Binder variants against a phospholipase D-like domain-containing protein

The target is a phospholipase D-like domain-containing protein from Alphaproteobacteria.

Target sequence: MTLSRDLSVPWQSRPMQDVLQSLFLAELVSPGSQLWLLSAWVSDIEVVDNRARAFAGVRPDWPSAKIRLSGVIEALVTRGARVAIVMRDVDHNNPFLKRLEEIQRSARGHLGIALGEAAHEKTIVGDDYVFGGSMNLTHYGLTSNDEHMLLRVDPAAAARRRLAIDQRWKGALRWQ

Starting binder sequence: SFEDMDVPFNLSDDLSVEERREQYDGLLEFFANILFGRLGTTGTDDEHRLAADTLDAFAAFFEDRLKE

Predicted starting complex, target first:
């Protein structure tokens, strides 16, 4: 018997869900111009716990339920934010990719999708911040692993990171 | 405005209650920076109120998490 490996565990951990929930809600409240999401493995995880309607002020149309990542992305692009998502071209990601392609059809060019073999890190880059994996924590002397993340507010560093990501992925990025 | 702010975040479930609280406090500071920094002087009163209410909702949610 082979148990399916949960290749999205870092995105599904409780502390990671708390960070992702807050980060996505902050983007919905005060949108930036573009959001980059990079993850080798991704599924349509539940990222916002709205069962108590704690976030009705942000999204009064959301049900009293947990909201999936695809629902958050759809809300962002509907608000006119541009979202670029980079993931590996692997079978695990296909269900989420299919959902993203459905959203993309009505996103009016606001949702970009790239597939590539070299996407190994969990990184979120906004206009003014970078949220990255353990490799970004080496100056703290921490052991490299996915258990350590860093949120950095630095518009210049975010711009440099976005340029590097764009240079690496713009040829593969499809907005249609 | 908090330029060059770094908030390390340990995803492990081995942390003490004190360590988790400290990380949530850092997250609250980070998101206050983002929410209010983007509004600046051009945000409306309604936009500032929504940002403040959102941050309060984060704080309440983190307090509930600490009780687990």
């Amino acid at each position: 018997m082979t148990l399916s490996r949960d290749l999205s565990v870092p995105w599904q951990s409780r502390p990671m869900q708390d960070v992702l929930q807050s980060l996505f809600l902050a983007e919905l409240v005060s949108p930036g111009s573009q959001l980059w999401l990079l993850s080798a493995w991704v599924s349509d995880i539940e990222v916002v716990d709205n069962r108590a309607r704690a976030f009705a002020g942000v999204r009064p149309d959301w049900p009293s339920a947990k909201i999936r990542l695809s629902g958050v992305i759809e809300a962002l692009v509907t608000r006119g934010a541009r979202v670029a998502i980079v993931m590996r071209d692997v079978d695990h990601n296909n269900p989420f990719l299919k959902r993203l392609e459905e959203i993309q059809r009505s996103a009016r060019g606001h949702l970009g999708i790239a597939l590539g073999e070299a996407a190994h890190e969990k990184t979120i880059v906004g206009d003014d911040y970078v949220f990255g994996g353990s490799m970004n924590l080496t100056h703290y002397g921490l052991t490299s692993n996915d258990e350590h993340m860093l949120l950095r507010v630095d518009p210049a560093a975010a711009a440099r990171r976005r340029l590097a990501i764009d240079q690496r992925w713009k040829g593969a990025l499809r907005w249609q | 405005s908090f330029e060059d702010m770094d908030v390390p975040f340990n995803l492990s479930d081995d942390l003490s209650v004190e360590e988790r609280r400290e990380q949530y406090d850092g997250l609250l500071e980070f998101f206050a920076n983002i929410l209010f920094g983007r509004l600046g002087t051009t945000g409306t009163d309604d936009e500032h109120r929504l940002a403040a209410d959102t941050l309060d909702a984060f704080a309440a949610f983190f307090e509930d998490r600490l009780k687990e």

All structures and reported effects come from computational prediction of the interface, not from measurement.

Mutation of phenylalanine 2 to isoleucine, in the binder's N-terminal loop, is computed to be favorable. Phe2 only grazes target Val153, whereas Ile2 rests against target Asp128 and Pro155, suggesting that the smaller, branched side chain fits better beside these loops. Packing also rearranges along the binder's helices, so the benefit may not be wholly local. This variant becomes the parent sequence.

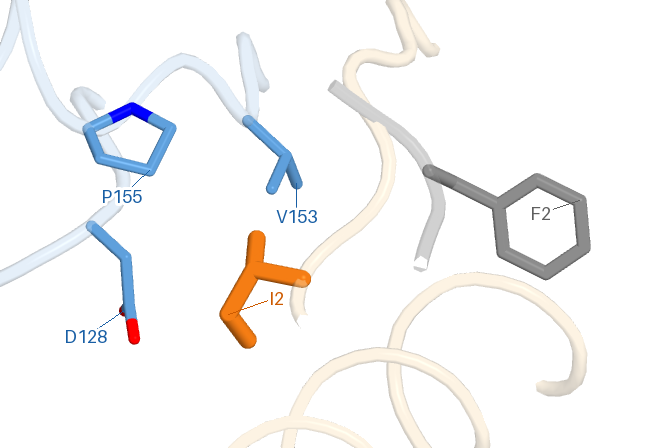
Phenylalanine 2 (gray, overlaid on the new pose) to isoleucine (orange), with target Asp128, Val153 and Pro155 in blue. Dashes in these pictures mark polar contacts in a single prediction; the text goes by what most predictions agree on, which may be fewer bonds.

Changing asparagine 33 to leucine in the binder's first helix is predicted to be strongly deleterious. Leu33 packs against target Val153, which Asn33 hardly reaches. Elsewhere, binder Ile34 loses target Ala26 and binder Ala57 gains target Phe55. These modest changes do not explain so large an effect. Asn33 is retained.

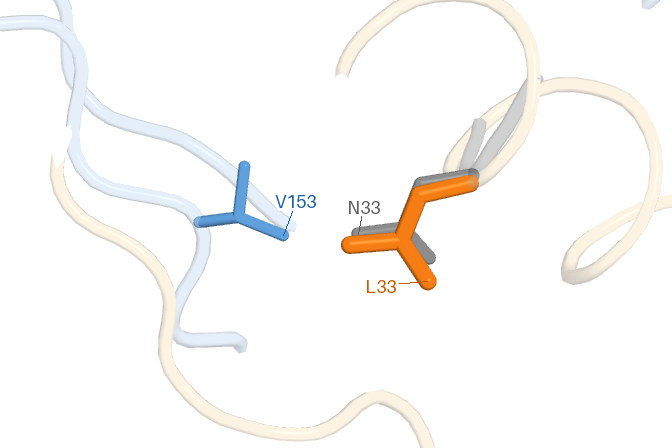
Asparagine 33 to leucine, beside target Val153.

With phenylalanine 30 to tyrosine, in the same helix, predicted binding is greatly reduced. Phe30 sits among target Leu23, Tyr129, Leu151 and Val153, and Tyr30 keeps only the latter two. The binder shifts, its Ile2 loses its packing, and its Met5 loses a backbone hydrogen bond to target Val153. This largely nonpolar site probably cannot accommodate the added hydroxyl, and Phe30 stays.

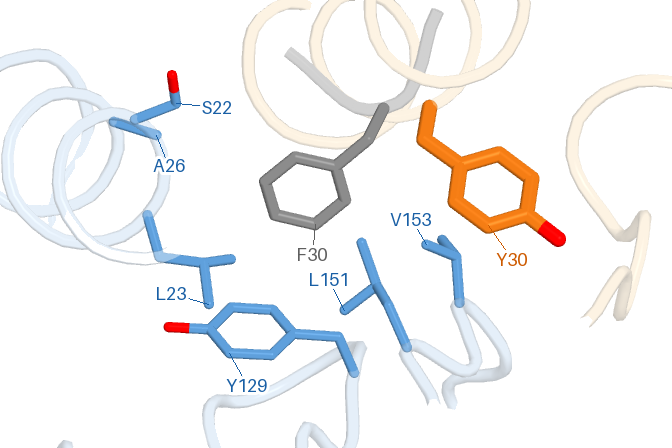
Phenylalanine 30 to tyrosine, among target Leu23, Tyr129, Leu151 and Val153.

Mutation of asparagine 10 to serine, in the binder's strand, is predicted to be neutral. Asn10 lies against target His148, while the shorter serine only brushes target Pro15, Glu147 and His148. The asparagine's packing therefore seems to contribute little. The parent sequence is kept.

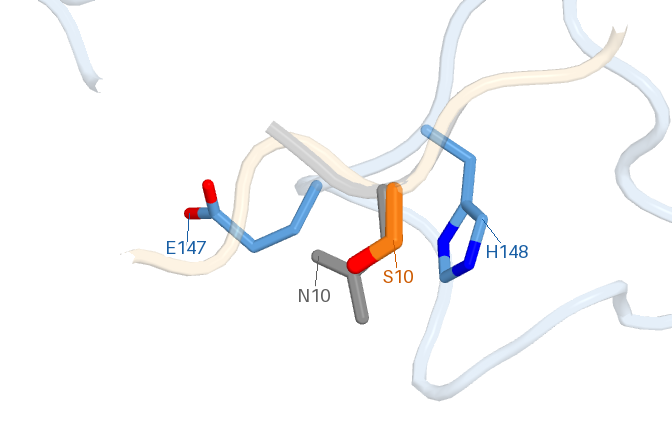
Asparagine 10 to serine, near target Glu147 and His148.

For tyrosine 24 to phenylalanine, in the first helix of the binder, predicted binding is essentially unchanged. Removing the hydroxyl eliminates a hydrogen bond to target Asp18, but the ring still lies against that residue. The bond may offer little advantage over hydration of the two groups. The mutation is not carried forward.

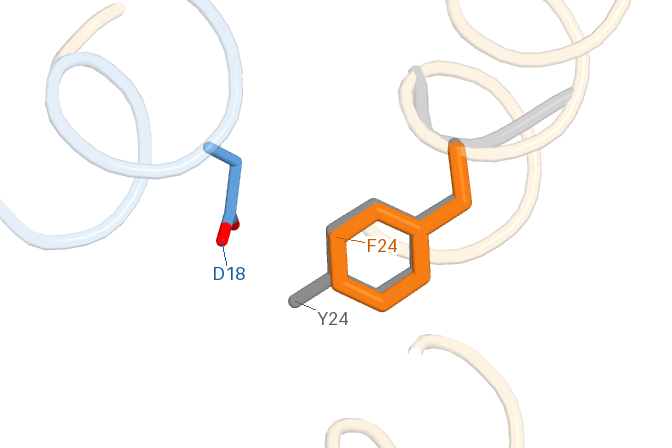
Tyrosine 24 to phenylalanine, beside target Asp18.

A variant combining phenylalanine 9 to tyrosine in the binder's strand with threonine 54 to tyrosine in its second helix is computed to be neutral. Tyr9 preserves the contact with target Val19 and the backbone hydrogen bond to target Met149. It exchanges target Leu151 for Pro15, to whose backbone it also hydrogen bonds. Tyr54 adds target Phe55 to the threonine's partners, Val29 and Val58, while binder Leu50 loses target Val29. Gains and losses may cancel, and neither mutation is adopted.

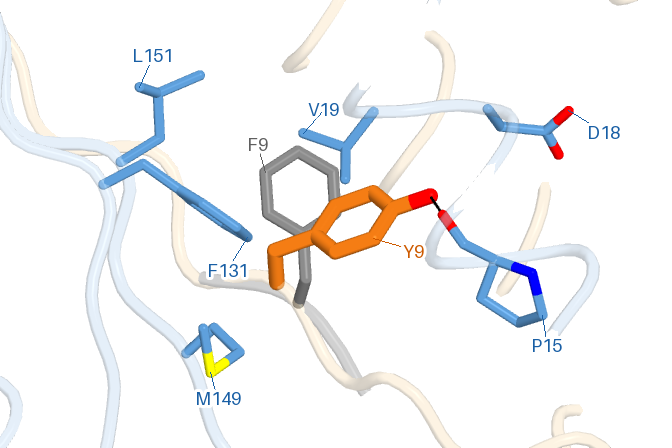
Phenylalanine 9 to tyrosine, with target Pro15, Val19, Met149 and Leu151.

Changing phenylalanine 61 to arginine in the binder's second helix leaves predicted binding about the same. The ring's packing against target Gln21 and Asp49 gives way to a salt bridge with target Asp18. This polar patch appears to accept either an aromatic face or a complementary charge. Phe61 remains in the parent sequence.

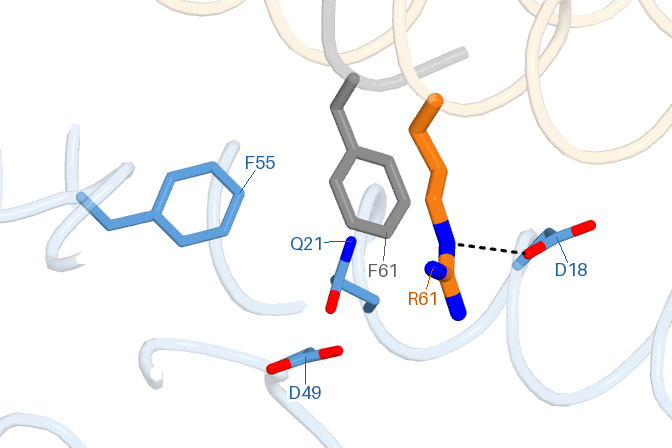
Phenylalanine 61 to arginine, near target Asp18, Gln21, Asp49 and Phe55.

The single mutation of binder threonine 54 to phenylalanine is predicted to be neutral. The ring keeps target Val29 and Val58 and extends to Phe55, Arg59 and Trp62. As in the variant containing Tyr54, binder Leu50 loses target Val29, so a large side chain here may partly replace its neighbor's packing. Thr54 is kept.

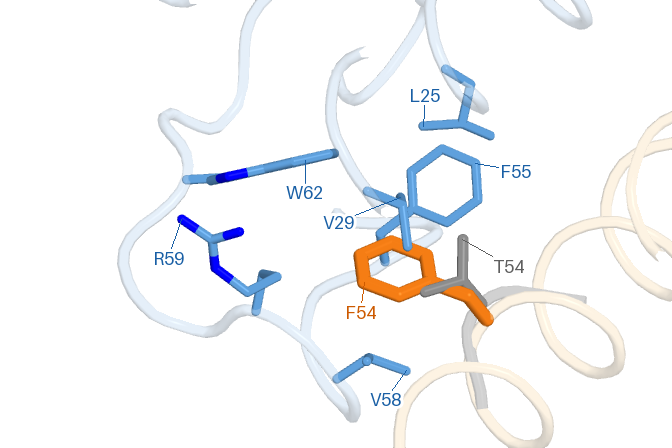
Threonine 54 to phenylalanine, with target Val29, Phe55, Val58, Arg59 and Trp62.

With aspartate 4 to leucine, in the binder's N-terminal loop, predicted binding is effectively unchanged. Asp4 lies close to the like charge of target Asp154, and leucine replaces that pairing with a packing contact. Any repulsion relieved is presumably weak, perhaps because water screens it. The parent sequence retains Asp4.

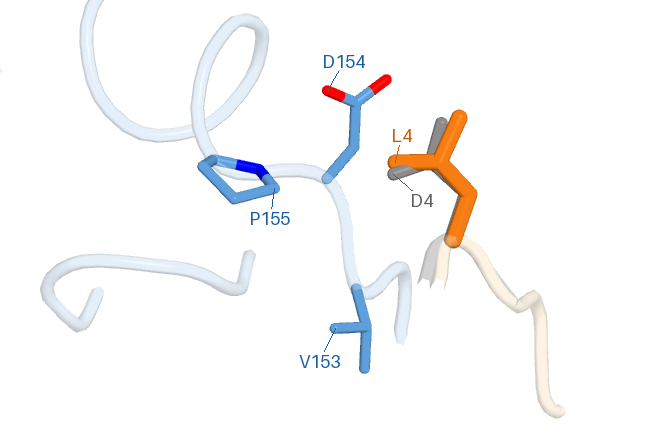
Aspartate 4 to leucine, alongside target Val153, Asp154 and Pro155.

Mutation of leucine 35 to alanine, in the binder's first helix, is predicted to be beneficial. Leu35 contacts target Ala26 and Val29. Ala35 gives up that packing but makes a hydrogen bond through its backbone to target Ser30. Along the same helix, binder Leu27, Phe31 and Ile34 gain contacts with target Ser22, Val29 and Tyr129, respectively. A plausible reading is that the smaller side chain lets the helix settle more closely against the target. This variant, carrying Ile2 and Ala35, becomes the parent sequence.

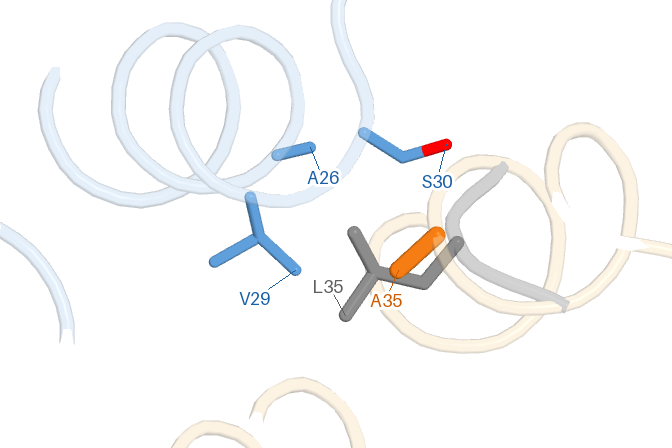
Leucine 35 to alanine, facing target Ala26, Val29 and Ser30.

Changing methionine 5 to aspartate in the binder's strand is computed to be unfavorable. Met5 both packs against target Val153 and pairs with its backbone. Asp5 does neither and has only a marginal contact with target Arg152, while binder Ile2 loses target Asp128. Aspartate is a poor strand former and a poor partner for valine, which may loosen this end of the pairing. Met5 is retained.

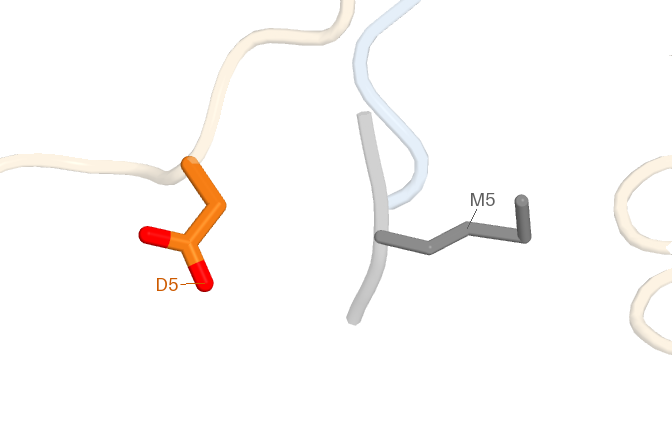
Methionine 5 to aspartate, with the earlier binder overlaid on the new pose.

Together, phenylalanine 61 to tyrosine and arginine 65 to glutamate, both in the binder's second helix, are predicted to be neutral. Tyr61 loses target Gln21 but adds a hydrogen bond to target Asp49. Arg65 forms a salt bridge with target Asp18 while lying near the like charge of target Arg14. Glu65 instead pairs with that arginine and lies near the like charge of target Asp49, and binder Glu68 loses its own bridge to target Arg14. One mixed electrostatic arrangement seems to replace another, and the parent sequence stands.

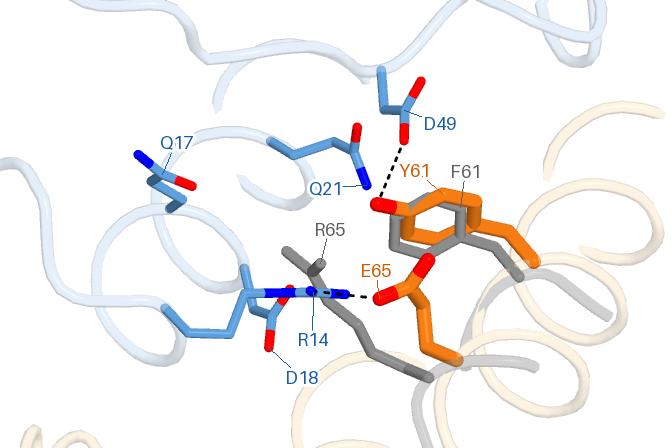
Phenylalanine 61 to tyrosine and arginine 65 to glutamate, with target Arg14, Asp18, Gln21 and Asp49.

For leucine 27 to proline, within the binder's first helix, predicted binding is reduced. Leu27 packs against target Asp18, Val19 and Ser22, all of which proline scarcely reaches. The strand is also affected, as binder Phe9 loses its backbone hydrogen bond to target Met149. Proline lacks the amide hydrogen used in helical bonding, so distortion of the helix may compound the lost packing. Leu27 stays.

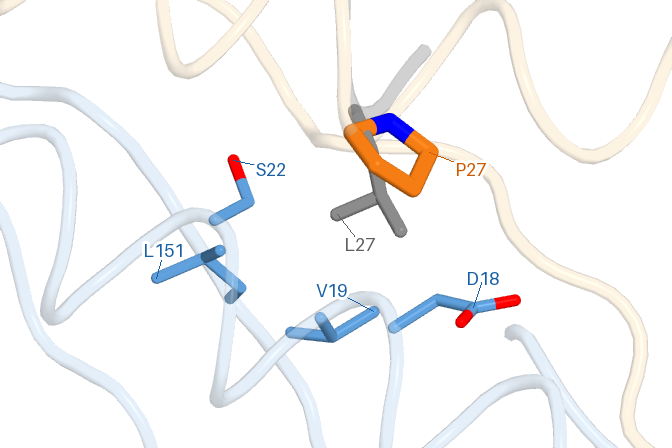
Leucine 27 to proline, near target Asp18, Val19, Ser22 and Leu151.

Mutation of leucine 50 to tyrosine, in the binder's second helix, is computed to be neutral. Leu50 contacts target Gly57 and Val58, whereas Tyr50 contacts target Val29 and Val58 and hydrogen bonds to the latter's backbone. Binder Thr54 loses target Val58, again suggesting that positions 50 and 54 share one surface. The mutation is not adopted.

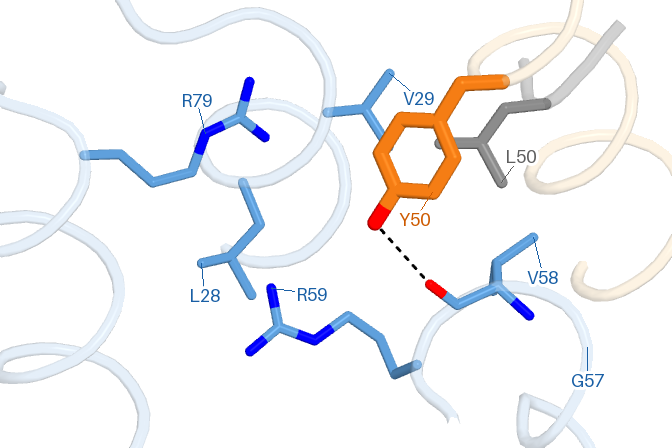
Leucine 50 to tyrosine, with target Val29, Gly57 and Val58.

Binder tyrosine 24 to phenylalanine, now in the parent sequence containing Ala35, leaves predicted binding about unchanged. As before, the ring stays against target Asp18 and the hydrogen bond disappears. Agreement between the two backgrounds supports the inference that the hydroxyl is dispensable, although Tyr24 is kept.

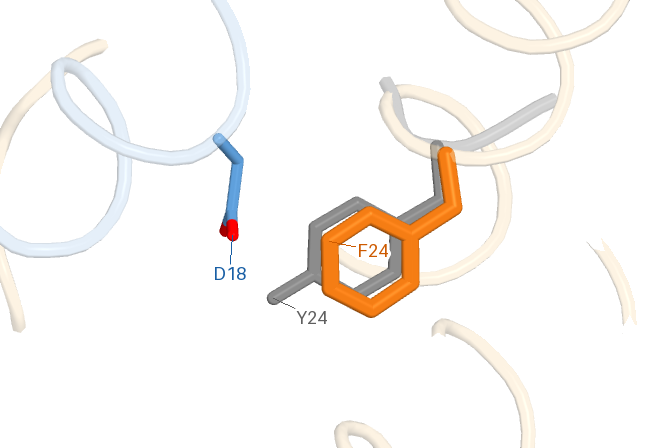
Tyrosine 24 to phenylalanine, shown with target Asp18.

Pairing phenylalanine 9 to isoleucine in the binder's strand with phenylalanine 58 to isoleucine in its second helix is computed to be favorable. Ile9 keeps target Val19 and the backbone hydrogen bond to target Met149, and adds packing against target Phe131 and Met149. Ile58 retains target Leu25 and Phe55 but gives up Gln21 and Ser22. Elsewhere, binder Ile34 gains target Asp128 and binder Leu27 loses target Ser22. A beta-branched residue suits a strand and may fit better at position 9, but neither mutation is examined alone, so the benefit cannot be assigned to either. Both are carried forward.

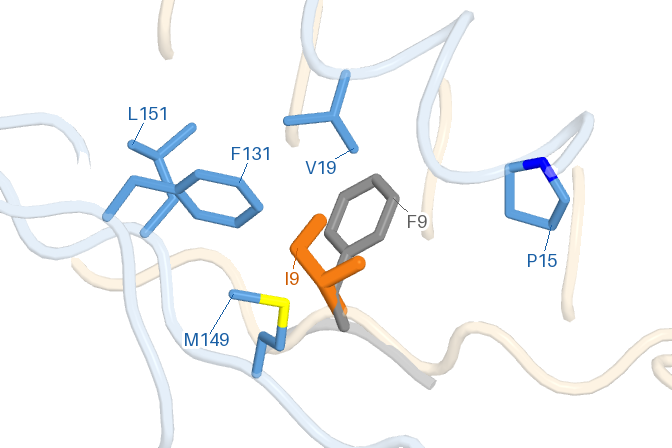
Phenylalanine 9 to isoleucine, among target Val19, Phe131 and Met149.

The best variant overall carries Ile2, Ile9, Ala35 and Ile58. Its predicted binding is greatly improved over that of the starting binder, and its interface is modelled with confidence.

Final binder sequence: SIEDMDVPINLSDDLSVEERREQYDGLLEFFANIAFGRLGTTGTDDEHRLAADTLDAIAAFFEDRLKE

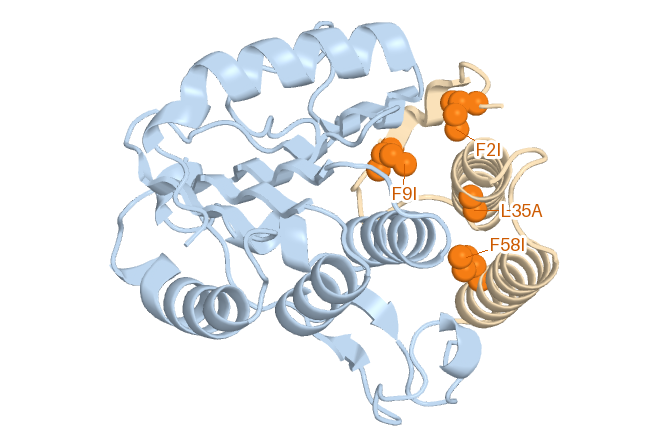
The final complex, with the target in pale blue, the binder in pale orange and the side chains that differ from the start as orange spheres.

The predictions favor a binder that pairs a strand with the target's backbone and lays nonpolar helical faces alongside it. Binder Met5, Val7, Ile9 and Leu11 form backbone hydrogen bonds with target Val153, Leu151, Met149 and Glu147, respectively, and the favored design has hydrophobic side chains at these positions. In the binder's first helix, Leu27, Phe30, Phe31 and Ile34 supply the packing, with Phe30 in the site formed by target Leu23, Tyr129, Leu151 and Val153. Less bulk is preferred in several places on the binder: alanine at 35, isoleucine at 2, and isoleucines at 9 and 58 as a pair. Salt bridges from binder Asp6 to target Arg152 and from binder Arg38 to target Glu27 and Asp128 are also modelled, though no variant mutates them.

The predictions disfavor a hydroxyl on the ring at binder position 30, leucine at 33, aspartate at 5 and proline at 27. Binder positions 4, 10, 24, 50, 54, 61 and 65 tolerate the mutations examined, but larger rings, extra hydrogen bonds and rearranged charges there bring no clear predicted gain.